# Antibody variants against a proline-rich site on a hemolysin secretion protein

A proline in a short loop between two strands sat at the center of this site, offering a rigid, nonpolar ring to both chains of an antibody Fv. The target was a ShlB/FhaC/HecB family hemolysin secretion/activation protein from Pseudomonas syringae group genomosp. 2. Every structure and binding effect described here was computed, not measured.

Target: PVYPHPRGGPPAARLSLEGGRAALRIAADRDQDAQSAGVEGGFAALGVELRRDQVLAPALYLRGRFASQLAFNNLASSQQFSLGGPYGVRGYPVNEGSGDSGALMQLELHSLLPMLGIANLDGYAFFDAGVTRQHQTPWRGWDTAGSGRNTYPLYASGVGLAWTHTRGFAINGIFAVPLGNNPGGTRSDQDQDGGSTGPRVWLTASQSF

Starting antibody: VH: QVQLQESGPGLVKPSETLSLTCTVSGFSISDYYWHWVRQAPGKGLEWLGVINGNGGIEYNTPFTSRLTISVDTSKNQFSLKLSSVTAADTAVYYCARDDIATGLHWGQGTLVTVSS VL: EIVLTQSPDFQSVTPKEKVTITCRASQSVYLFLHWYQQKPDQSPKLLIKHASTLASGIPSRFSGSGSGTDFTLTINSLEAEDAATYYCQQSLLWPHTFGQGTKLEIK

Co-folded model of the target and the binder:
């Protein structure tokens, strides 16, 4: 049987279809859009998210997360699938590898640390893998980063330390390293935010209601 | 004050289902592991199983075919059902709270006798 | 399944004396070993968690030690109210298991 950890939440699967209309109200923006991605007008994307915590022992559990998006057309940046950051491939900056379509997998092995005398404290090791398709239909001039790749993977691994307060408050410290080169990097071998590829530290806080 | 209270019939006939409920006060059922343990008269303690507030369950191996543990978050309760009981199932049944591998905080216990 | 063996099964002791109860695990449980006190007709009460940490509200005359496979519960100056059965319990793996118990009586 499946045994979700109390701090992980229940297994979940979500399938979504998102559609709507992107409107660009300034004429200069519409002109630029027509010469590039062509995002004004209707759009559609299919999303999938799966999550499962598998308890291995009373103080030990494995967490897996999978998320993906398949776009049927080029999307505005607010509609794109985000790959880098503390909730994605954690060795890369927020929005690294953002694309119209993509997939993300995160795998974490968690151990509670009750012997340290701090309630609700756990440590974990993780591996993140993702793939991005930046533009569903690339256009002339699409490659502003200069990488030559519209579709590429990102990988990271690392460790984290999580503290969960009763009533749903949690703090999470993450140390992540990118694995390999950034195939979507600039000509100067930098991430798309202009920073060097290298270890990253994240501190996140959250509140469930 | 009492924080865990077992309730249910004290007498159950052989072959029928033993059903108990533990009512939790002072703690959210979603935040902890919740255990059932029993103790036959004059005997030691026997762990039956555990459930968390997200529905994760583990049963002790001899009971996997007969035991059901469930949770009702809206009532802050969790329950035990043991089917096909015999006289060997006569025991004091305890519910208990656990903050994951940190030791058990026990309810008062309720005696269930299996007799025709 | 991890078997816990307590020693002794029974001990009759004089008030104010030091009492030592041992628990041996069939394999390492690291620090995931807890101690309970059960008085007649009462539910068990948590005394010691994680081998050596005193539970809230427990008098300081109780202490625990050990790790791995060999664990000890100590009562440094026995009082009459300490007459009870004491159990060890491991929480490393399911099923959780208990020792067979050690009954203490007052002479």
């Amino acid at each position: 049987p499946v045994y979700p950890h109390p701090r992980g939440g229940p297994p979940a699967a979500r399938l979504s279809l998102e559609g709507g209309r992107a409107a660009l109200r300034i004429a200069a923006d519409r002109d630029q859009d027509a010469q590039s991605a062509g995002v004004e007008g209707g759009f559609a994307a299919l999303g999938v998210e799966l999550r499962r915590d598998q308890v291995l022992a009373p103080a030990l559990y494995l967490r897996g997360r999978f998320a993906s998006q398949l776009a049927f057309n080029n999307l505005a940046s607010s509609q794109q699938f985000s790959l880098g950051g503390p909730y994605g491939v954690r060795g890369y900056p927020v929005n690294e590898g953002s694309g119209d379509s993509g997939a993300l997998m995160q795998l974490e092995l968690h151990s509670l640390l009750p012997m340290l005398g701090i309630a609700n404290l756990d440590g974990y090791a993780f591996f993140d893998a993702g793939v991005t398709r930046q533009h569903q239909t690339p256009w002339r001039g699409w490659d502003t980063a200069g990488s030559g790749r519209n579709t590429y993977p990102l990988y990271a691994s690392g460790v984290g330390l999580a503290w969960t307060h009763t009533r749903g408050f949690a703090i999470n410290g993450i140390f992540a390293v990118p694995l390999g080169n950034n195939p979507g990097g600039t000509r100067s071998d930098q991430d798309q935010d202009g920073g060097s590829t290298g270890p990253r530290v994240w501190l996140t806080a959250s509140q469930s209601f | 004050q009492v924080q865990l209270q077992e309730s249910g019939p004290g007498l159950v006939k052989p072959s029928e289902t033993l059903s108990l409920t533990c009512t939790v006060s002072g703690f959210s059922i979603s935040d902890y592991y919740w255990h059932w343990v029993r103790q036959a008269p004059g005997k030691g303690l026997e762990w039956l199983g555990v459930i968390n507030g997200n529905g994760g369950i583990e049963y002790n191996t001899p009971f996997t075919s007969r035991l059901t543990i469930s949770v009702d978050t809206s009532k802050n309760q969790f329950s035990l059902k043991l089917s096909s009981v015999t006289a060997a199932d006569t025991a004091v049944y305890y519910c208990a709270r656990d903050d994951i591998a940190t030791g058990l905080h026990w309810g008062q216990g309720t005696l269930v006798t299996v007799s025709s | 399944e991890i078997v816990l063996t307590q020693s002794p099964d029974f001990q009759s002791v004089t008030p104010k004396e030091k009492v030592t109860i041992t628990c041996r695990a069939s394999q390492s449980v690291y620090l995931f070993l807890h101690w309970y006190q059960q008085k007649p007709d009462q539910s068990p009460k948590l005394l010691i968690k994680h081998a050596s940490t005193l539970a809230s509200g427990i008098p300081s005359r109780f202490s625990g030690s050990g790790s791995g496979t060999d664990f000890t519960l100590t009562i440094n100056s026995l009082e009459a109210e300490d007459a009870a059965t004491y159990y060890c319990q491991q929480s490393l793996l399911w099923p959780h298991t208990f020792g067979q118990g050690t009954k203490l009586e007052i002479k």

HC and LC mark the antibody's heavy and light chain residues, numbered sequentially along each chain; unmarked residues in a contact belong to the target.

In the starting model, that proline, Pro58, met HC Ala101, LC His96 and LC Trp94, which also covered Val55 and Ala57. HC Tyr33, HC Asn52 and HC Ile100 gathered around Pro6, with HC Asn54 hydrogen bonded to the His5 backbone. LC Phe32 and LC His50 leaned on Pro114.

## 1. HC alanine 101 to valine

Changing HC alanine 101 to valine was predicted to be harmless but no improvement, so alanine stayed. The larger side chain kept Pro58 and also reached Ala59 and Pro114. There seemed to be room here, but little reward for filling it.

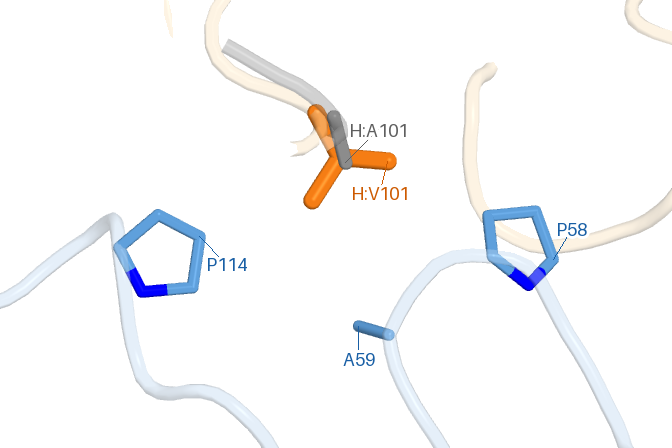
HC alanine 101 to valine, with the old side chain in gray, the new one in orange, and target Pro58, Ala59 and Pro114 in blue. Only one of the repeated predictions is pictured each time, with dashes for its possible hydrogen bonds; the text follows the consensus of the predictions, so the two can differ.

## 2. HC isoleucine 100 to methionine, LC histidine 96 to leucine

This mutant combined HC isoleucine 100 to methionine with LC histidine 96 to leucine and scored above the start, becoming the best design so far. Where isoleucine had touched Pro6 and Leu112, the flexible methionine lay against Pro58, Ala59 and Tyr61, and HC Ala101 picked up Ala59. LC Leu96 only grazed Pro58, which the histidine had pressed against. Better coverage of the central loop may explain the gain, but neither mutation was tested alone.

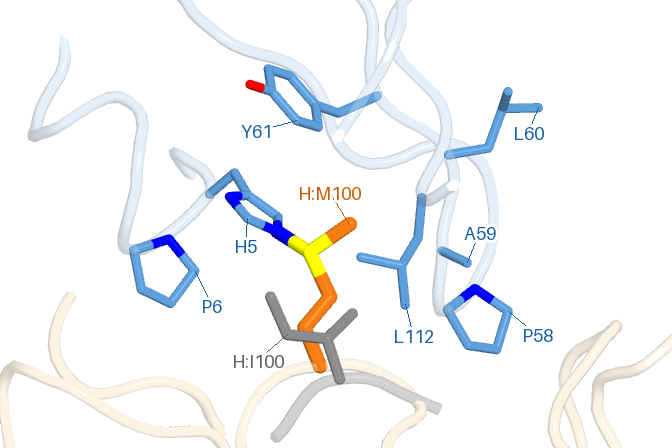
HC isoleucine 100 to methionine, with target Pro6, Pro58, Ala59, Tyr61 and Leu112.

## 3. HC methionine 100 to histidine

The calculation was indifferent to HC methionine 100 to histidine, and methionine was retained. Histidine left Pro58, Ala59 and Tyr61 for His5 and Arg7, while HC Tyr33 gained Pro58. The new contacts apparently compensated for the old.

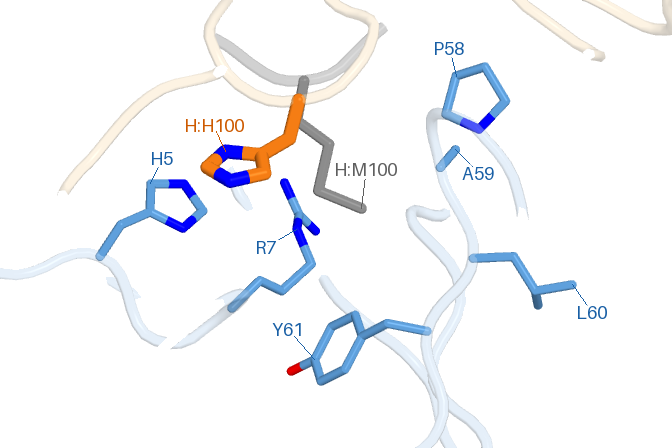
HC methionine 100 to histidine, with target His5, Arg7, Pro58, Ala59 and Tyr61.

## 4. LC leucine 31 to aspartate, LC leucine 93 to glycine

Together, LC leucine 31 to aspartate and LC leucine 93 to glycine scored far below the best design so far and were dropped. LC Leu31 had rested on Pro114 and Met115, and LC Leu93 had just brushed Pro58. The mutant could not be placed reliably on the target. A carboxylate would be costly to bury against that greasy helix, and glycine might loosen CDR-L3, so either could have contributed.

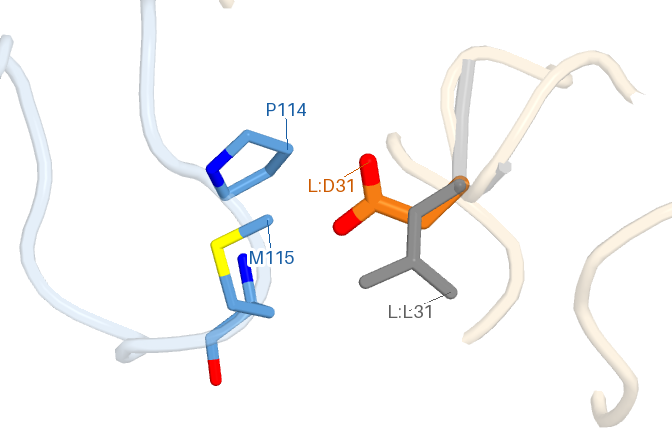
LC leucine 31 to aspartate, overlaid on the earlier design's pose beside target Pro114 and Met115.

## 5. HC tyrosine 33 to phenylalanine, LC phenylalanine 32 to tyrosine

Pairing HC tyrosine 33 to phenylalanine with LC phenylalanine 32 to tyrosine was computed to be unfavorable, and the mutant was set aside. The HC ring moved from Pro6 to Val55, and HC Met100 traded Ala59 for Leu112. LC Tyr32 kept Ala59 and Pro114 but replaced packing against Leu112 with a hydrogen bond to its backbone. That bond may not have repaid the cost of stripping water from the hydroxyl, though the pairing left the cause open.

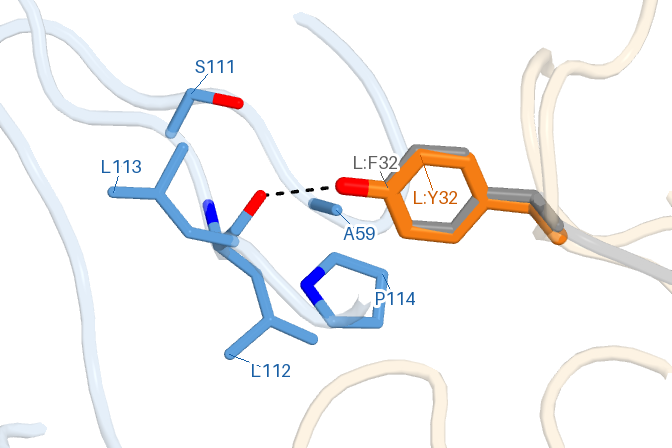
LC phenylalanine 32 to tyrosine, with target Ala59, Leu112 and Pro114.

## 6. HC glycine 56 to phenylalanine, LC tryptophan 94 to tyrosine

HC glycine 56 to phenylalanine plus LC tryptophan 94 to tyrosine was strongly disfavored by the calculation and was not kept. The glycine had made no consistent contact, whereas the tryptophan had covered Ala57 and Pro58. No trustworthy pose emerged, so either added bulk in CDR-H2 or loss of the broad indole was a plausible cause.

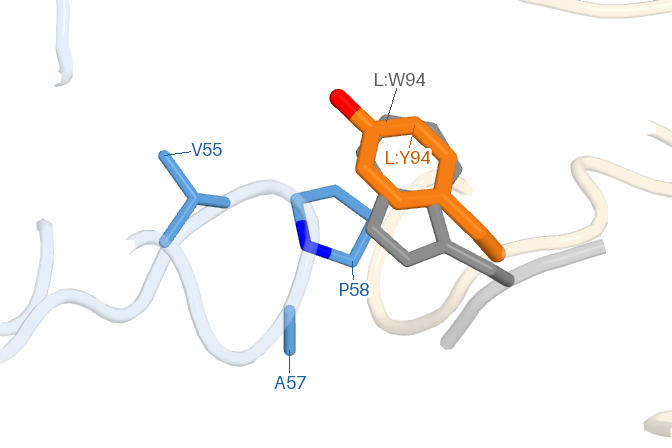
LC tryptophan 94 to tyrosine, superimposed on the earlier design's pose with target Val55, Ala57 and Pro58.

## 7. HC glycine 56 to phenylalanine

On its own, HC glycine 56 to phenylalanine was predicted to be helpful and was carried forward. The ring reached Val55, probably burying nonpolar surface that glycine could not cover. This also pointed to LC tryptophan 94 to tyrosine as the damaging mutation in mutant 6.

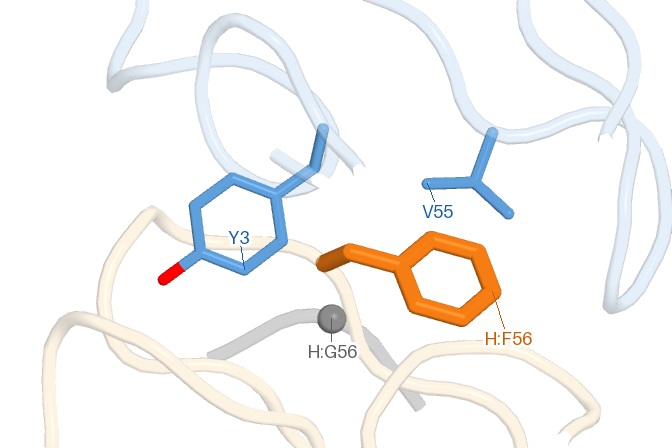
HC glycine 56 to phenylalanine, with target Tyr3 and Val55.

## 8. LC serine 91 to tryptophan, LC leucine 96 to lysine

With LC serine 91 to tryptophan and LC leucine 96 to lysine, the antibody scored below the best design so far, so neither was adopted. Serine had only skimmed Pro58, while tryptophan reached Leu112 and Pro114. Lysine lay against Pro58, as leucine did by this stage. Elsewhere, HC Tyr33 lost its latest partner, Val55, HC Asn54 lost Pro10 and HC Met100 lost Ala59. The added bulk may have displaced the heavy chain, or the charge may have suited the nonpolar center poorly.

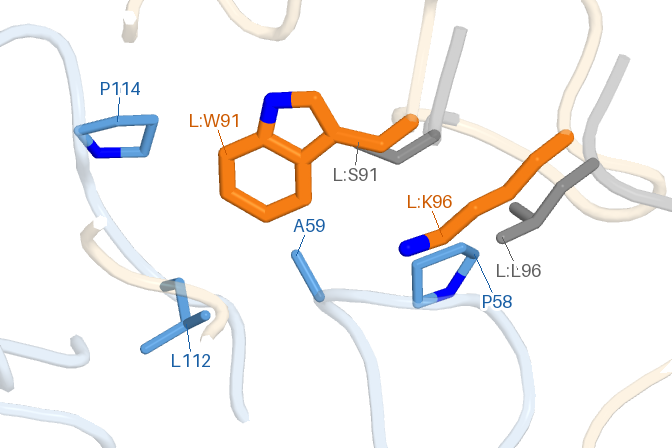
LC serine 91 to tryptophan and LC leucine 96 to lysine, with target Pro58, Ala59, Leu112 and Pro114.

## 9. HC serine 30 to tryptophan, LC histidine 50 to phenylalanine

The combination of HC serine 30 to tryptophan and LC histidine 50 to phenylalanine was computed to be neutral and went no further. Tryptophan found Pro10, where serine had lacked a regular partner, and phenylalanine added Leu112 to the existing Pro114 contact. The extra packing did not explain the flat result.

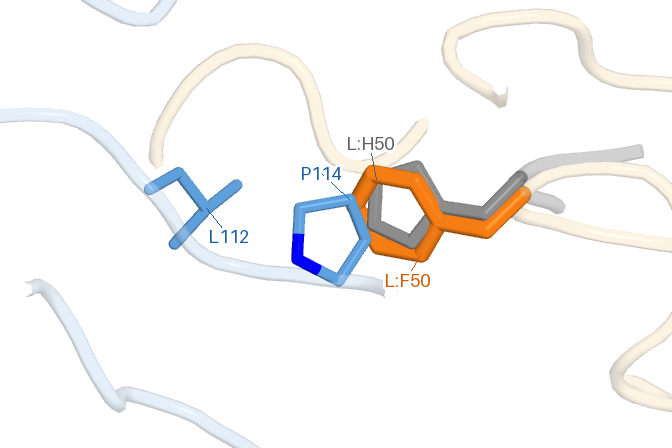
LC histidine 50 to phenylalanine, with target Leu112 and Pro114.

## 10. HC tyrosine 33 to phenylalanine, HC aspartate 99 to tyrosine

HC tyrosine 33 to phenylalanine, now with HC aspartate 99 to tyrosine, was favored by the calculation and gave the new best design so far. Either ring at HC position 33 touched Val55. Aspartate had made no lasting contact, but HC Tyr99 lay against Pro6 and Asn120. Aromatic faces pair well with proline rings, which makes that contact an attractive explanation, although no mutant isolated it.

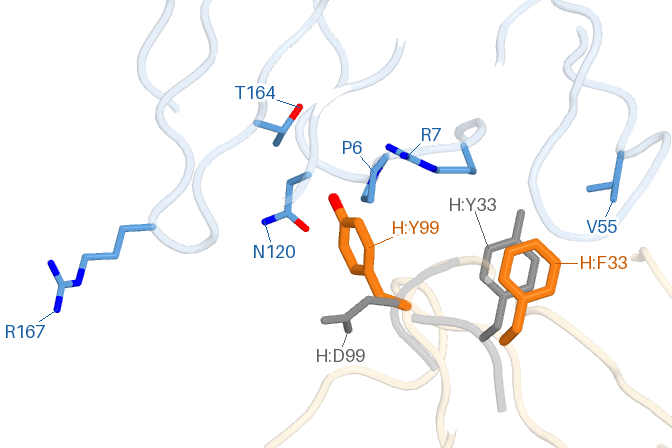
HC aspartate 99 to tyrosine and HC tyrosine 33 to phenylalanine, with target Pro6, Val55 and Asn120.

## 11. HC methionine 100 to arginine

Mutating HC methionine 100 to arginine left the prediction essentially unchanged, so methionine stayed. Arginine gave up Arg7, Ala59 and Tyr61 for Pro6 and a salt bridge to Asp122. The charge pair perhaps only offset desolvation and the lost packing.

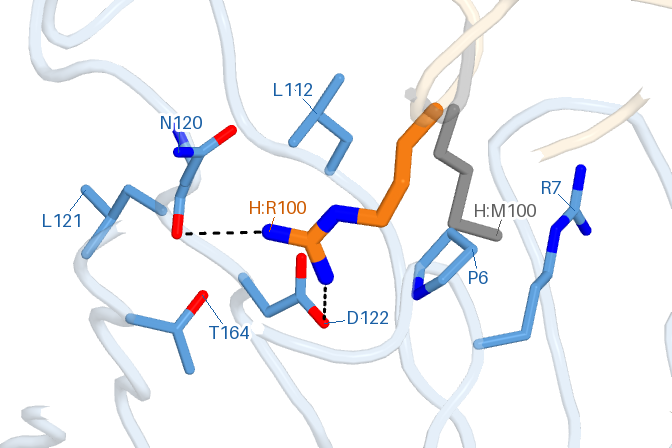
HC methionine 100 to arginine, with target Pro6, Arg7 and Asp122.

## 12. HC phenylalanine 56 to methionine, LC tryptophan 94 to methionine

A mutant carrying HC phenylalanine 56 to methionine and LC tryptophan 94 to methionine scored far below the best design so far and was discarded. The phenylalanine had covered Val55, and the tryptophan Ala57 and Pro58; without them, the model found no convincing binding position. Flexible chains probably could not replace these flat faces. That agreed with mutants 6 and 7, though each mutation's share was unknown.

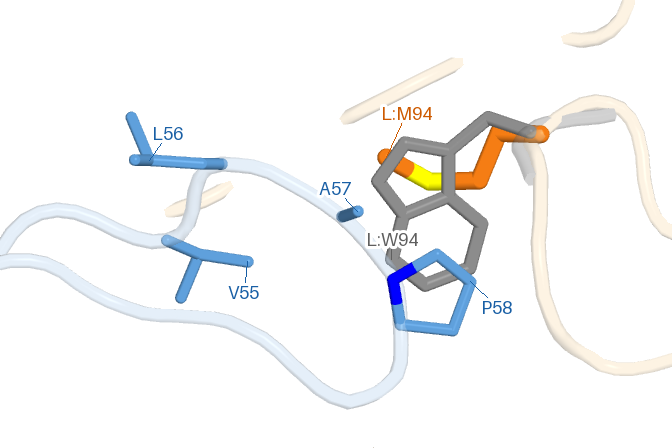
LC tryptophan 94 to methionine, placed on the earlier design's pose with target Val55, Ala57 and Pro58.

## 13. HC asparagine 54 to tyrosine

HC asparagine 54 to tyrosine scored about level with the best design so far and was not taken up. By now the asparagine touched Pro10 and hydrogen bonded to the Gly8 backbone. Tyrosine lost that bond but lay along Gly9 and Pro10, seemingly an even exchange.

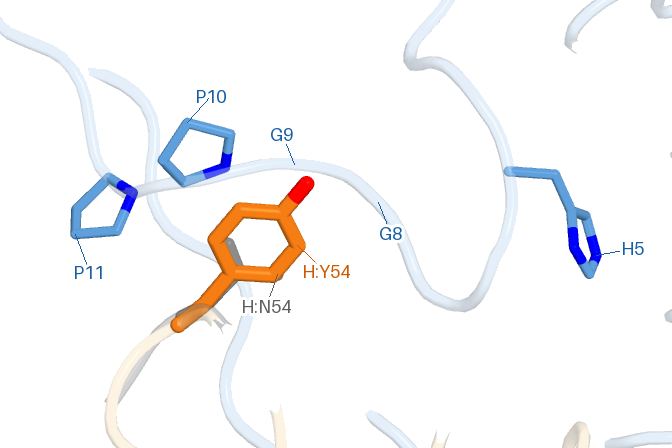
HC asparagine 54 to tyrosine, with target Gly8, Gly9 and Pro10.

## 14. HC serine 30 to alanine

Trimming HC serine 30 to alanine was predicted to be harmless, with no gain, and serine remained. A glancing contact with His5 disappeared, while HC Asn54 gained packing against Gly8 and HC Met100 against Pro6. As in mutant 9, this position seemed to matter little.

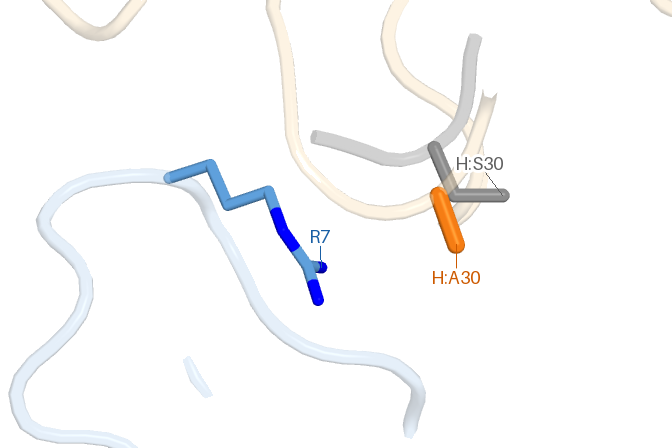
HC serine 30 to alanine, with target Arg7.

## 15. HC asparagine 54 to phenylalanine

HC asparagine 54 to phenylalanine was neither favored nor disfavored by the calculation, leaving asparagine in place. The ring spread across Arg7, Gly8, Gly9 and Pro10 but could not make the backbone hydrogen bond. As with tyrosine, packing appeared to substitute for the bond without bettering it.

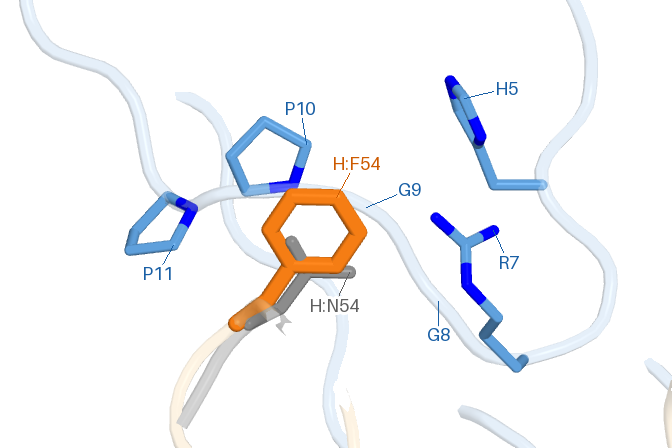
HC asparagine 54 to phenylalanine, with target Arg7, Gly8, Gly9 and Pro10.

## The best design and what the target wanted

Mutant 10 was the best overall and scored far above the start, with moderate confidence in its predicted interface. It differed from the start by HC Phe33, HC Phe56, HC Tyr99, HC Met100 and LC Leu96.

Final antibody: VH: QVQLQESGPGLVKPSETLSLTCTVSGFSISDYFWHWVRQAPGKGLEWLGVINGNGFIEYNTPFTSRLTISVDTSKNQFSLKLSSVTAADTAVYYCARDYMATGLHWGQGTLVTVSS VL: EIVLTQSPDFQSVTPKEKVTITCRASQSVYLFLHWYQQKPDQSPKLLIKHASTLASGIPSRFSGSGSGTDFTLTINSLEAEDAATYYCQQSLLWPLTFGQGTKLEIK

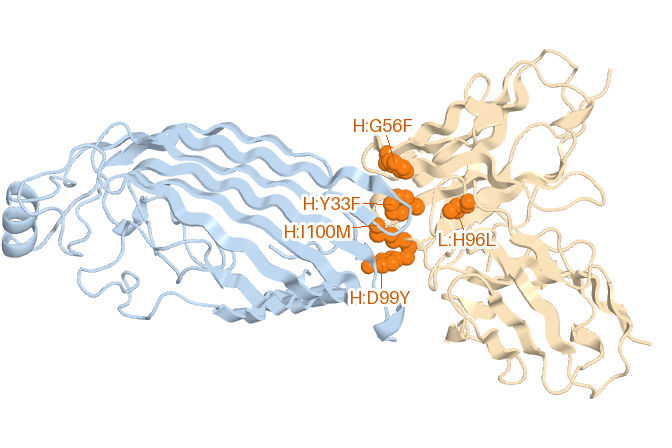
The whole final complex, with the target in pale blue, the antibody in pale orange and side chains that differ from the start as orange spheres.

The predictions favored aromatic and other nonpolar side chains laid over the target's prolines and small hydrophobic residues. The clearest cases were LC Trp94 on Ala57 and Pro58, and HC Phe56 on Val55. Paired mutations also supported HC Tyr99 on Pro6 with HC Phe33 on Val55, LC Leu96 beside Pro58, and LC Leu31 and LC Phe32 on Pro114. HC position 100 accepted methionine, histidine or arginine about equally, HC position 54 took either a backbone hydrogen bond or a ring, and enlarging HC residue 30 or 101 brought no computed benefit.

The calculations argued most strongly against replacing LC Trp94, even with tyrosine. Less certainly, they argued against charge or a hydroxyl on the nonpolar patches facing LC positions 31, 32 and 96, bulk at LC position 91, and glycine at LC position 93.